Biochemist: The target is a Replication protein A C-terminal domain-containing protein from Campylobacterota: MKSSLKNKRNNSAAKSTARKPLSKDKQIDLTPKNEVKEMFINWFKKNNNIGQIMTKQDVVQNILTKLNAKQDDALEEAMNELKKDGLFEIKEDGVTLVLTKIC

The starting nanobody, numbered sequentially along its chain, is: DVQLVESGGGLVQPGGSLRLSCAASGFTFSRYLMGWFRQAPGKEREFIGAIDEDGSTTYYEVSEKGRFTISRDNSKNTLYLQMNSLRPEDTAVYYCAALRLGSSSEFKQYWGQGTLVTVSS

Structural biologist: Every structure and binding outcome we discuss is computed, not measured.

Biochemist: What does Glu53Asp + Gln109Asn do to the nanobody?

Structural biologist: The pair is predicted to be deleterious. Binder Glu53, in CDR2, forms a salt bridge with target Lys56, and Gln109, in CDR3, rests against target Leu75. Each swap keeps the functional group but shortens the side chain, so lost reach may be the problem. The variant cannot be placed reliably on the target, and the starting sequence remains the working design.

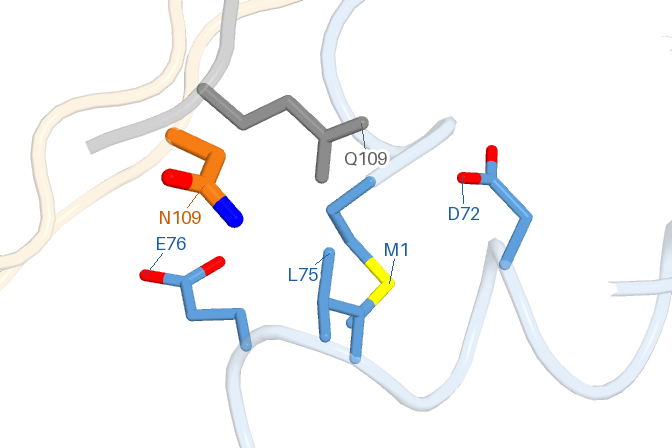
Gln109Asn is shown with the old side chain in gray, the new one in orange, and target residues including Asp72, Leu75 and Glu76 in blue. Throughout, dashed lines are the polar contacts of just the one model drawn; the text goes by what most predictions agree on, which may be fewer bonds.

Biochemist: What about Leu33Ala + Gly102Ser + Ser103Asp + Glu106Gly?

Structural biologist: That is a poorer predicted binder, with no dependable binding mode. Beforehand, CDR1 Leu33 meets target Lys56 and CDR3 Glu106 meets target Asn80, while Gly102 and Ser103 graze the target around Gly94. Trimming positions 33 and 106 may remove useful surface, but no single swap can be blamed.

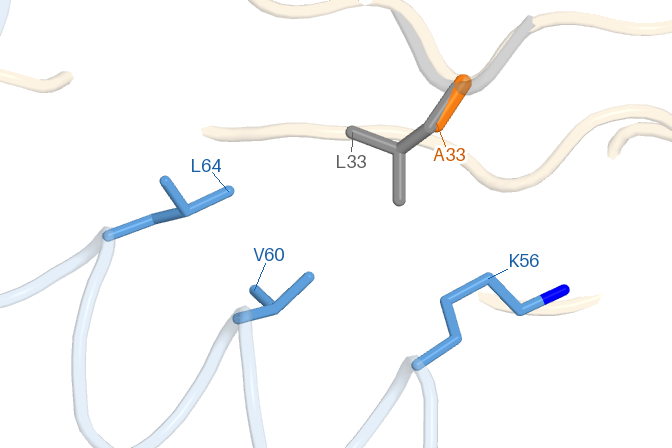
Leu33Ala is overlaid on the earlier pose, beside target Lys56, Val60 and Leu64.

Biochemist: And Phe107Leu alone?

Structural biologist: The calculation disfavors it. The CDR3 phenylalanine lies against target Leu75, Glu76 and Met79, and its backbone hydrogen-bonds to target Asn80. Leucine is also hydrophobic but may cover this helix less well, although its own contacts are too uncertain to read.

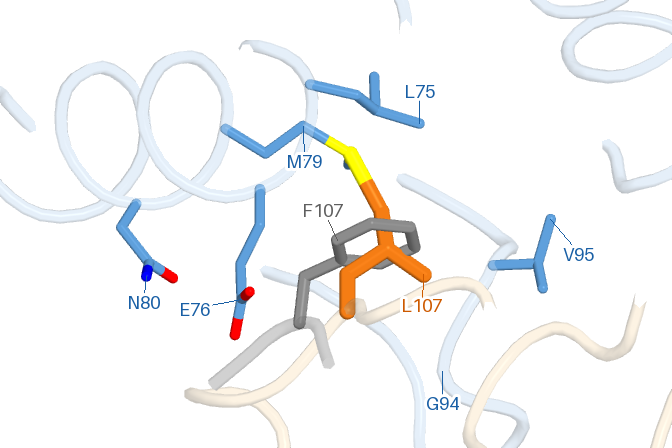
Phe107Leu appears with target Leu75, Glu76, Met79 and Asn80.

Biochemist: How does Gly102Tyr + Ser103Gln + Lys108His + Gln109Asn fare?

Structural biologist: It is predicted to be deleterious, and gives no convincing complex. Histidine is mostly uncharged, so it probably gives up the salt bridge from binder Lys108 to target Glu76. The extra bulk near target Gly94 and the shorter amide at binder position 109 could also contribute.

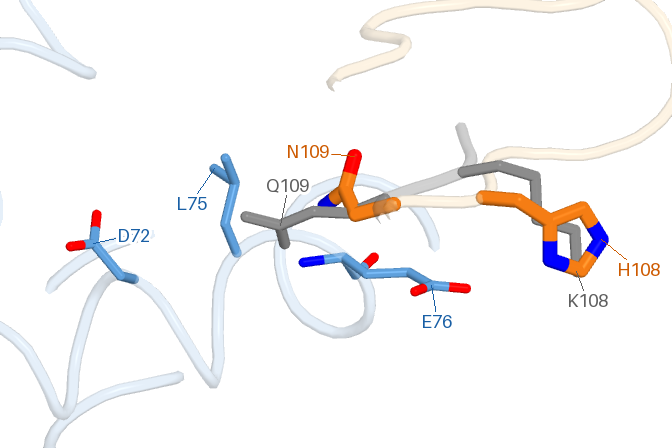
Lys108His + Gln109Asn is superposed on the earlier pose, near target Asp72, Leu75 and Glu76.

Biochemist: What happens with Gly102Ser by itself?

Structural biologist: It is predicted to be beneficial and enters the working design. The CDR3 glycine only brushes target Ile90, Gly94 and Val95, and serine makes no consistent contact, so direct interactions do not explain the gain. Elsewhere, binder Gln109 gains a hydrogen bond to the backbone of target Glu76. Replacing a flexible glycine may subtly reshape the loop.

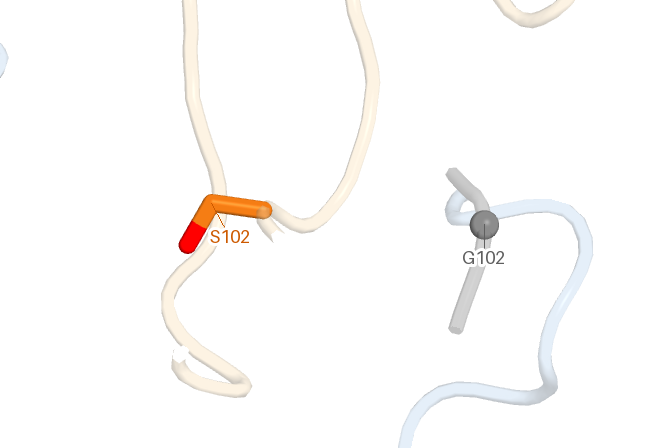
Gly102Ser is shown with the old binder laid onto the new pose and no target residue close enough to draw.

Biochemist: From there, what does Leu33Phe + Ser105Asp give?

Structural biologist: A poorer predicted binder. Binder position 33 trades target Val95 for Lys56 and Val60, and CDR3 position 105 goes from skimming target Lys83 to making a backbone hydrogen bond with it. But the binder shifts: its Arg45 loses a salt bridge to target Asp72, its Gln109 loses its hold on target Leu75 and Glu76, and its Glu106 approaches the like-charged target Glu76. These costs appear to outweigh the local gains.

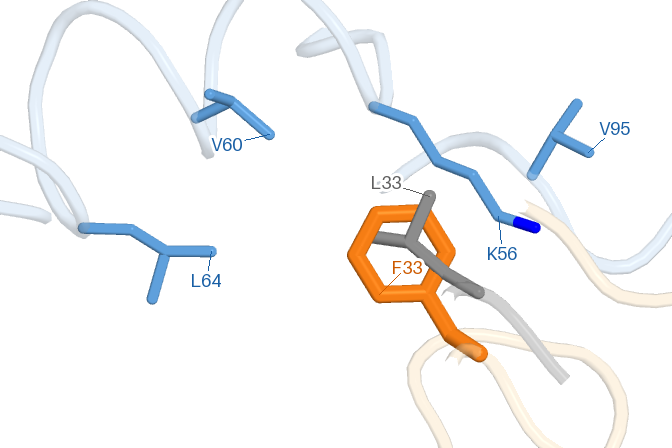
Leu33Phe is drawn with target Lys56, Val60, Leu64 and Val95.

Biochemist: And Leu33Val + Gln109Trp?

Structural biologist: This step is predicted to be neutral and is not kept. The smaller valine loses target Val95, while tryptophan leaves target Leu75 and Glu76 to hydrogen-bond with the backbone of target Leu64. In the shifted pose, binder Leu101 gains target Lys56 and Val95, but framework Arg45 and Phe47 give up contacts. The exchanges seem to cancel.

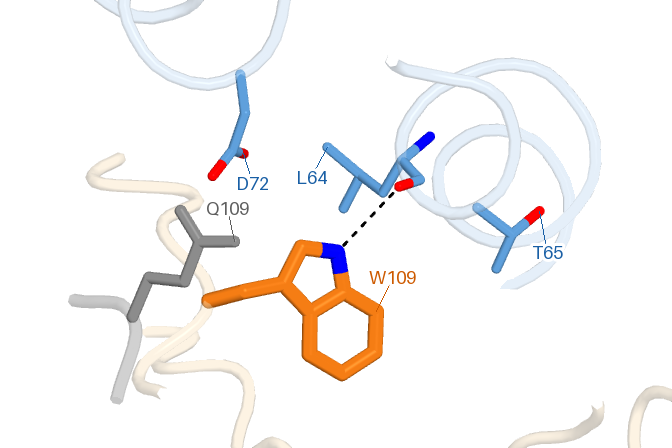
Gln109Trp is shown near target Leu64, Thr65 and Asp72, with the old binder fitted to the new pose.

Biochemist: What does Glu106Gly do on its own?

Structural biologist: It is strongly disfavored, leaving no trustworthy placement. Binder Glu106 makes only glancing contact with target Asn80 here, which does not explain so large an effect. Glycine might loosen this version of CDR3.

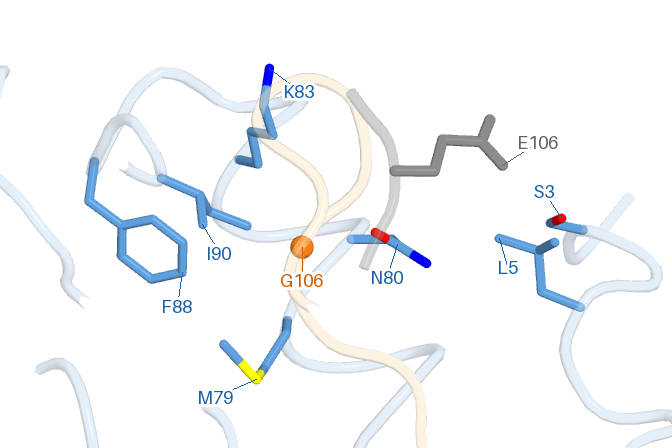
Glu106Gly is overlaid on the earlier pose, with target Met79, Asn80, Lys83 and Ile90.

Biochemist: How about Leu99Phe + Leu101Phe + Glu106Gly + Lys108Leu?

Structural biologist: The calculation favors it, and all four CDR3 swaps are carried forward. Binder Leu101 lies against target Ile90 and Gly94; after a shift in pose, Phe101 reaches target Lys56, Val59, Met79 and Gly94. Binder positions 99, 106 and 108 touch only lightly before and after. The larger ring plausibly suits this partly hydrophobic surface, though its contribution is not isolated. Glu106Gly is evidently acceptable in this company.

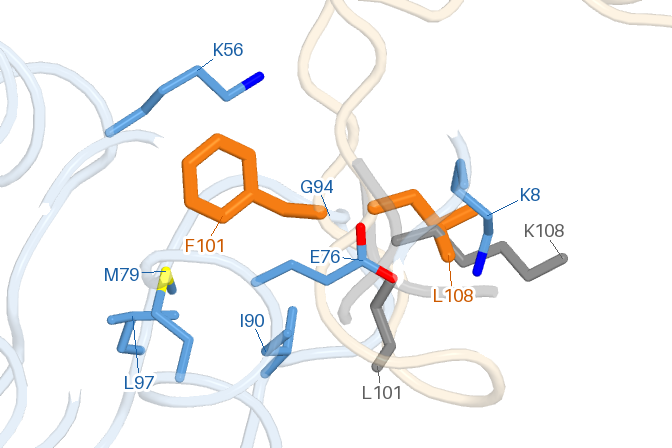
Leu101Phe + Lys108Leu appears with target Lys56, Glu76, Met79, Ile90 and Gly94.

Biochemist: What is the result of Phe107Glu?

Structural biologist: It is predicted to be strongly deleterious, with no reliable complex. The swap removes the ring covering target Leu75, Glu76 and Met79. If the loop stayed put, a carboxylate would face hydrophobic side chains and another acid, a likely mismatch.

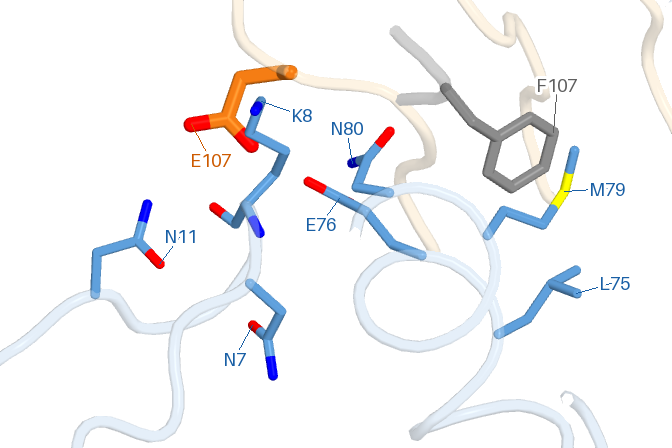
Phe107Glu is superposed on the earlier pose, beside target Leu75, Glu76, Met79 and Asn80.

Biochemist: And Arg100Asn + Phe107Glu?

Structural biologist: That is a far better predicted binder and becomes the working design. Binder Arg100 has no steady partner, Asn100 just grazes target Gly94, and Glu107 hardly meets target Glu76. However, the interface rearranges. Binder Leu108 now covers target Glu76, Met79 and Asn80, while Phe101 settles among target Leu75, Met79, Ile90 and Val95.

Only Arg100Asn separates this step from the previous one, so it makes the difference when Glu107 is present. It may permit a loop shape in which Phe101 and Leu108 take over the role of Phe107.

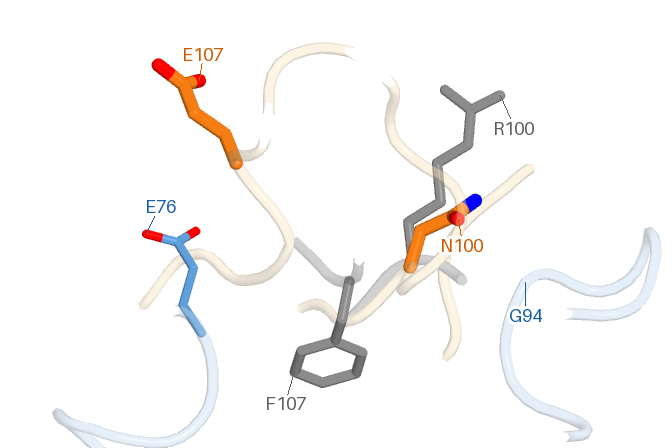
Arg100Asn + Phe107Glu is shown with target Glu76 and Gly94, the old binder laid onto the new pose.

Biochemist: What follows from Arg31Gln + Asp52Glu + Asn100Ser + Ser102Gly?

Structural biologist: The calculation strongly disfavors the set, and the binding mode becomes uncertain. In the working design, CDR2 Asp52 forms a salt bridge with target Lys56, and Ser102 now sits against target Ile90. Binder Arg31 and Asn100 skim target Asp93 and Gly94. A longer acid could upset the bridge, or the CDR3 swaps could unsettle the loop.

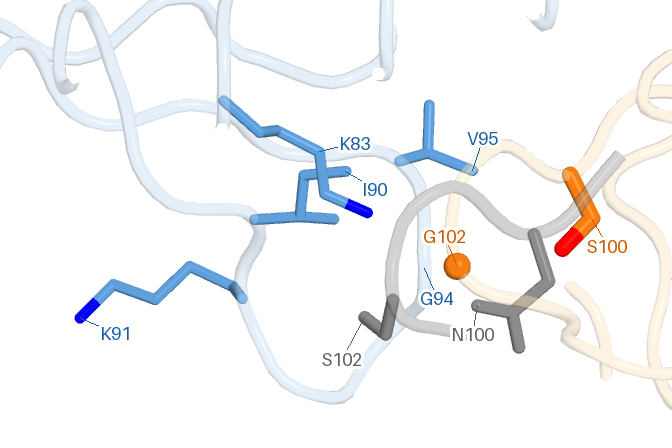
Asn100Ser + Ser102Gly is drawn with target Lys83, Ile90, Gly94 and Val95.

Biochemist: What about restoring two starting residues with Gly106Glu + Leu108Lys?

Structural biologist: This gives a far poorer predicted binder that cannot be positioned with confidence. The backbones of binder Gly106 and Leu108 hydrogen-bond to target Asn80 and Glu76, respectively. Glutamate may crowd that close approach, and lysine probably suits target Met79 less well than leucine does. What the loop tolerates seems to have changed with its arrangement.

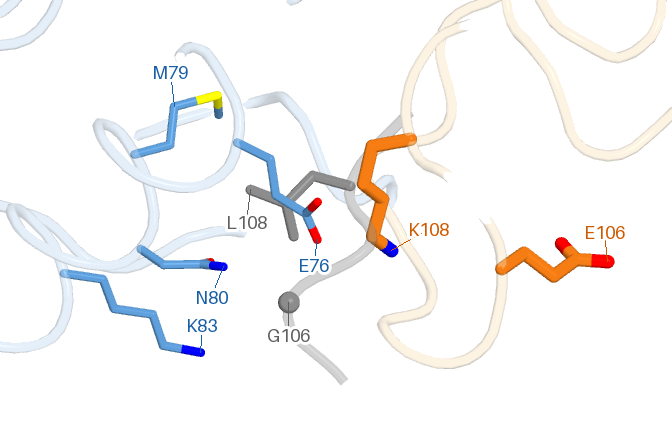
Gly106Glu + Leu108Lys appears beside target Glu76, Met79, Asn80 and Lys83.

Biochemist: And Phe101Leu + Gly106Glu + Leu108Lys + Gln109Asn?

Structural biologist: It too is strongly disfavored, without a credible pose. Beyond the previous pair, it shrinks the binder's Phe101 and shortens Gln109, which lies along target Leu75 and Glu76 and hydrogen-bonds to the backbone of target Asp72. Since that pair is already so costly, the effect of the added swaps is unclear.

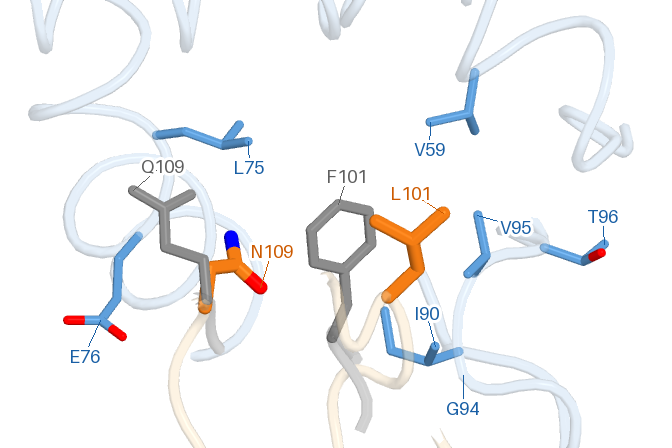
Phe101Leu + Gln109Asn is overlaid on the earlier pose, among target Leu75, Glu76, Ile90 and Val95.

Biochemist: How does Glu53His + Asn100Asp + Ser102Asp + Gly106His compare?

Structural biologist: It is predicted to be strongly deleterious. Binder His53 lacks the salt bridge to target Lys56, and His106 lacks the hydrogen bond to target Asn80. The new aspartates stay by target Gly94 and Ile90, but binder Leu108 and Gln109 lose some helix contacts, and Glu107 comes close to target Glu76. Lost bonds and charge repulsion probably both contribute.

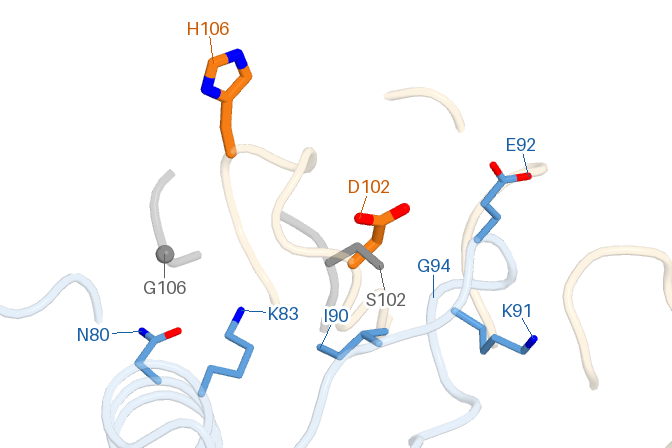
Ser102Asp + Gly106His is shown with target Asn80, Lys83, Ile90 and Gly94.

Biochemist: What does Leu33Ile + Ser102Tyr + Ser103Gln + Glu107Asn do?

Structural biologist: It yields a much poorer predicted binder, whose contacts cannot be trusted. Binder Leu33 and Ser102 rest on target Val95 and Ile90, whereas Ser103 and Glu107 are peripheral. Altered branching at 33 or a bulky ring at 102 might spoil the fit, but this step cannot separate the causes.

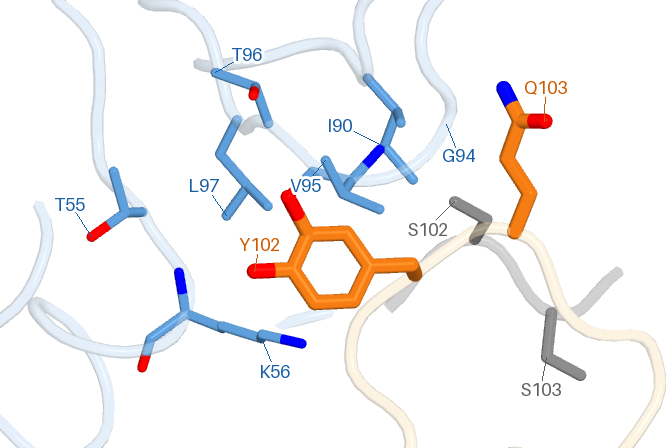
Ser102Tyr + Ser103Gln is drawn with target Lys56, Ile90, Gly94 and Val95.

Biochemist: And Phe101His?

Structural biologist: The calculation strongly disfavors it and finds no dependable placement. Binder Phe101 nestles among target Leu75, Met79, Ile90 and Val95, with its backbone hydrogen-bonded to target Lys83 and Gly94. Histidine is aromatic but smaller and more polar, so this lone swap suggests that the site needs hydrophobic bulk.

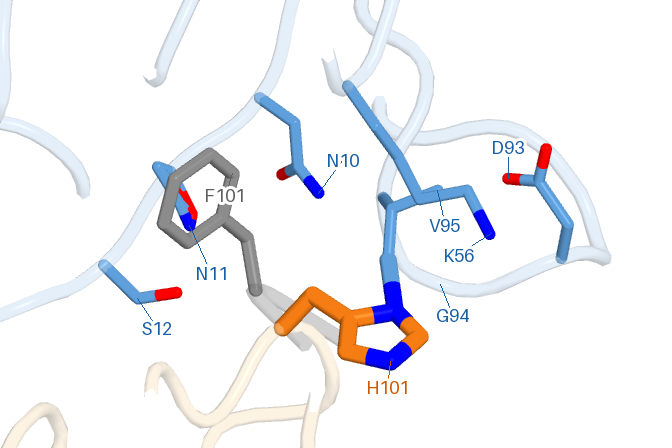
Phe101His appears with target Lys56, Asp93, Gly94 and Val95.

Biochemist: Which design comes out best overall?

Structural biologist: The one carrying Leu99Phe + Arg100Asn + Leu101Phe + Gly102Ser + Glu106Gly + Phe107Glu + Lys108Leu, all in CDR3. It is a far better predicted binder than the start, with a confidently modelled interface: DVQLVESGGGLVQPGGSLRLSCAASGFTFSRYLMGWFRQAPGKEREFIGAIDEDGSTTYYEVSEKGRFTISRDNSKNTLYLQMNSLRPEDTAVYYCAAFNFSSSSGELQYWGQGTLVTVSS

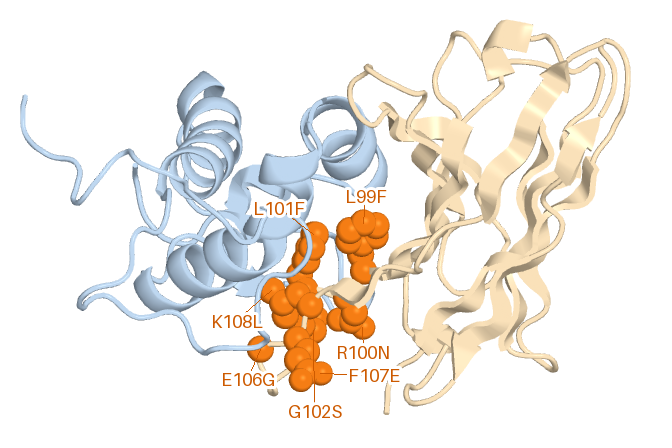
The whole final complex shows the target in pale blue and the binder in pale orange, with side chains that differ from the start as orange spheres.

Biochemist: So what does this target want from a binder?

Structural biologist: The predictions favor hydrophobic CDR3 side chains: Phe101 among target Leu75, Met79, Ile90 and Val95, Phe99 on target Leu64 and Leu75, and Leu108 by target Met79. In that arrangement they favor Asn100, small residues at 102 and 106, and Gln109, with hydrogen bonds along the target helix from Asp72 to Asn80.

Around this core, the best model pairs binder Asp52 and Glu53 with target Lys56, and binder Arg45 with target Asp72. The binder's Leu33 meets target Val95, its aromatic Phe47 and Tyr59 cover the helix around target Val60, and its Trp111 rests on target Asp72.

The predictions argue against a polar ring at 101, acids pressed toward target Glu76, and combinations that disturb the Lys56 salt bridges or enlarge the small loop residues. These preferences depend on context: Glu106Gly and Phe107Glu are each strongly disfavored as lone swaps, yet both belong to the best predicted binder.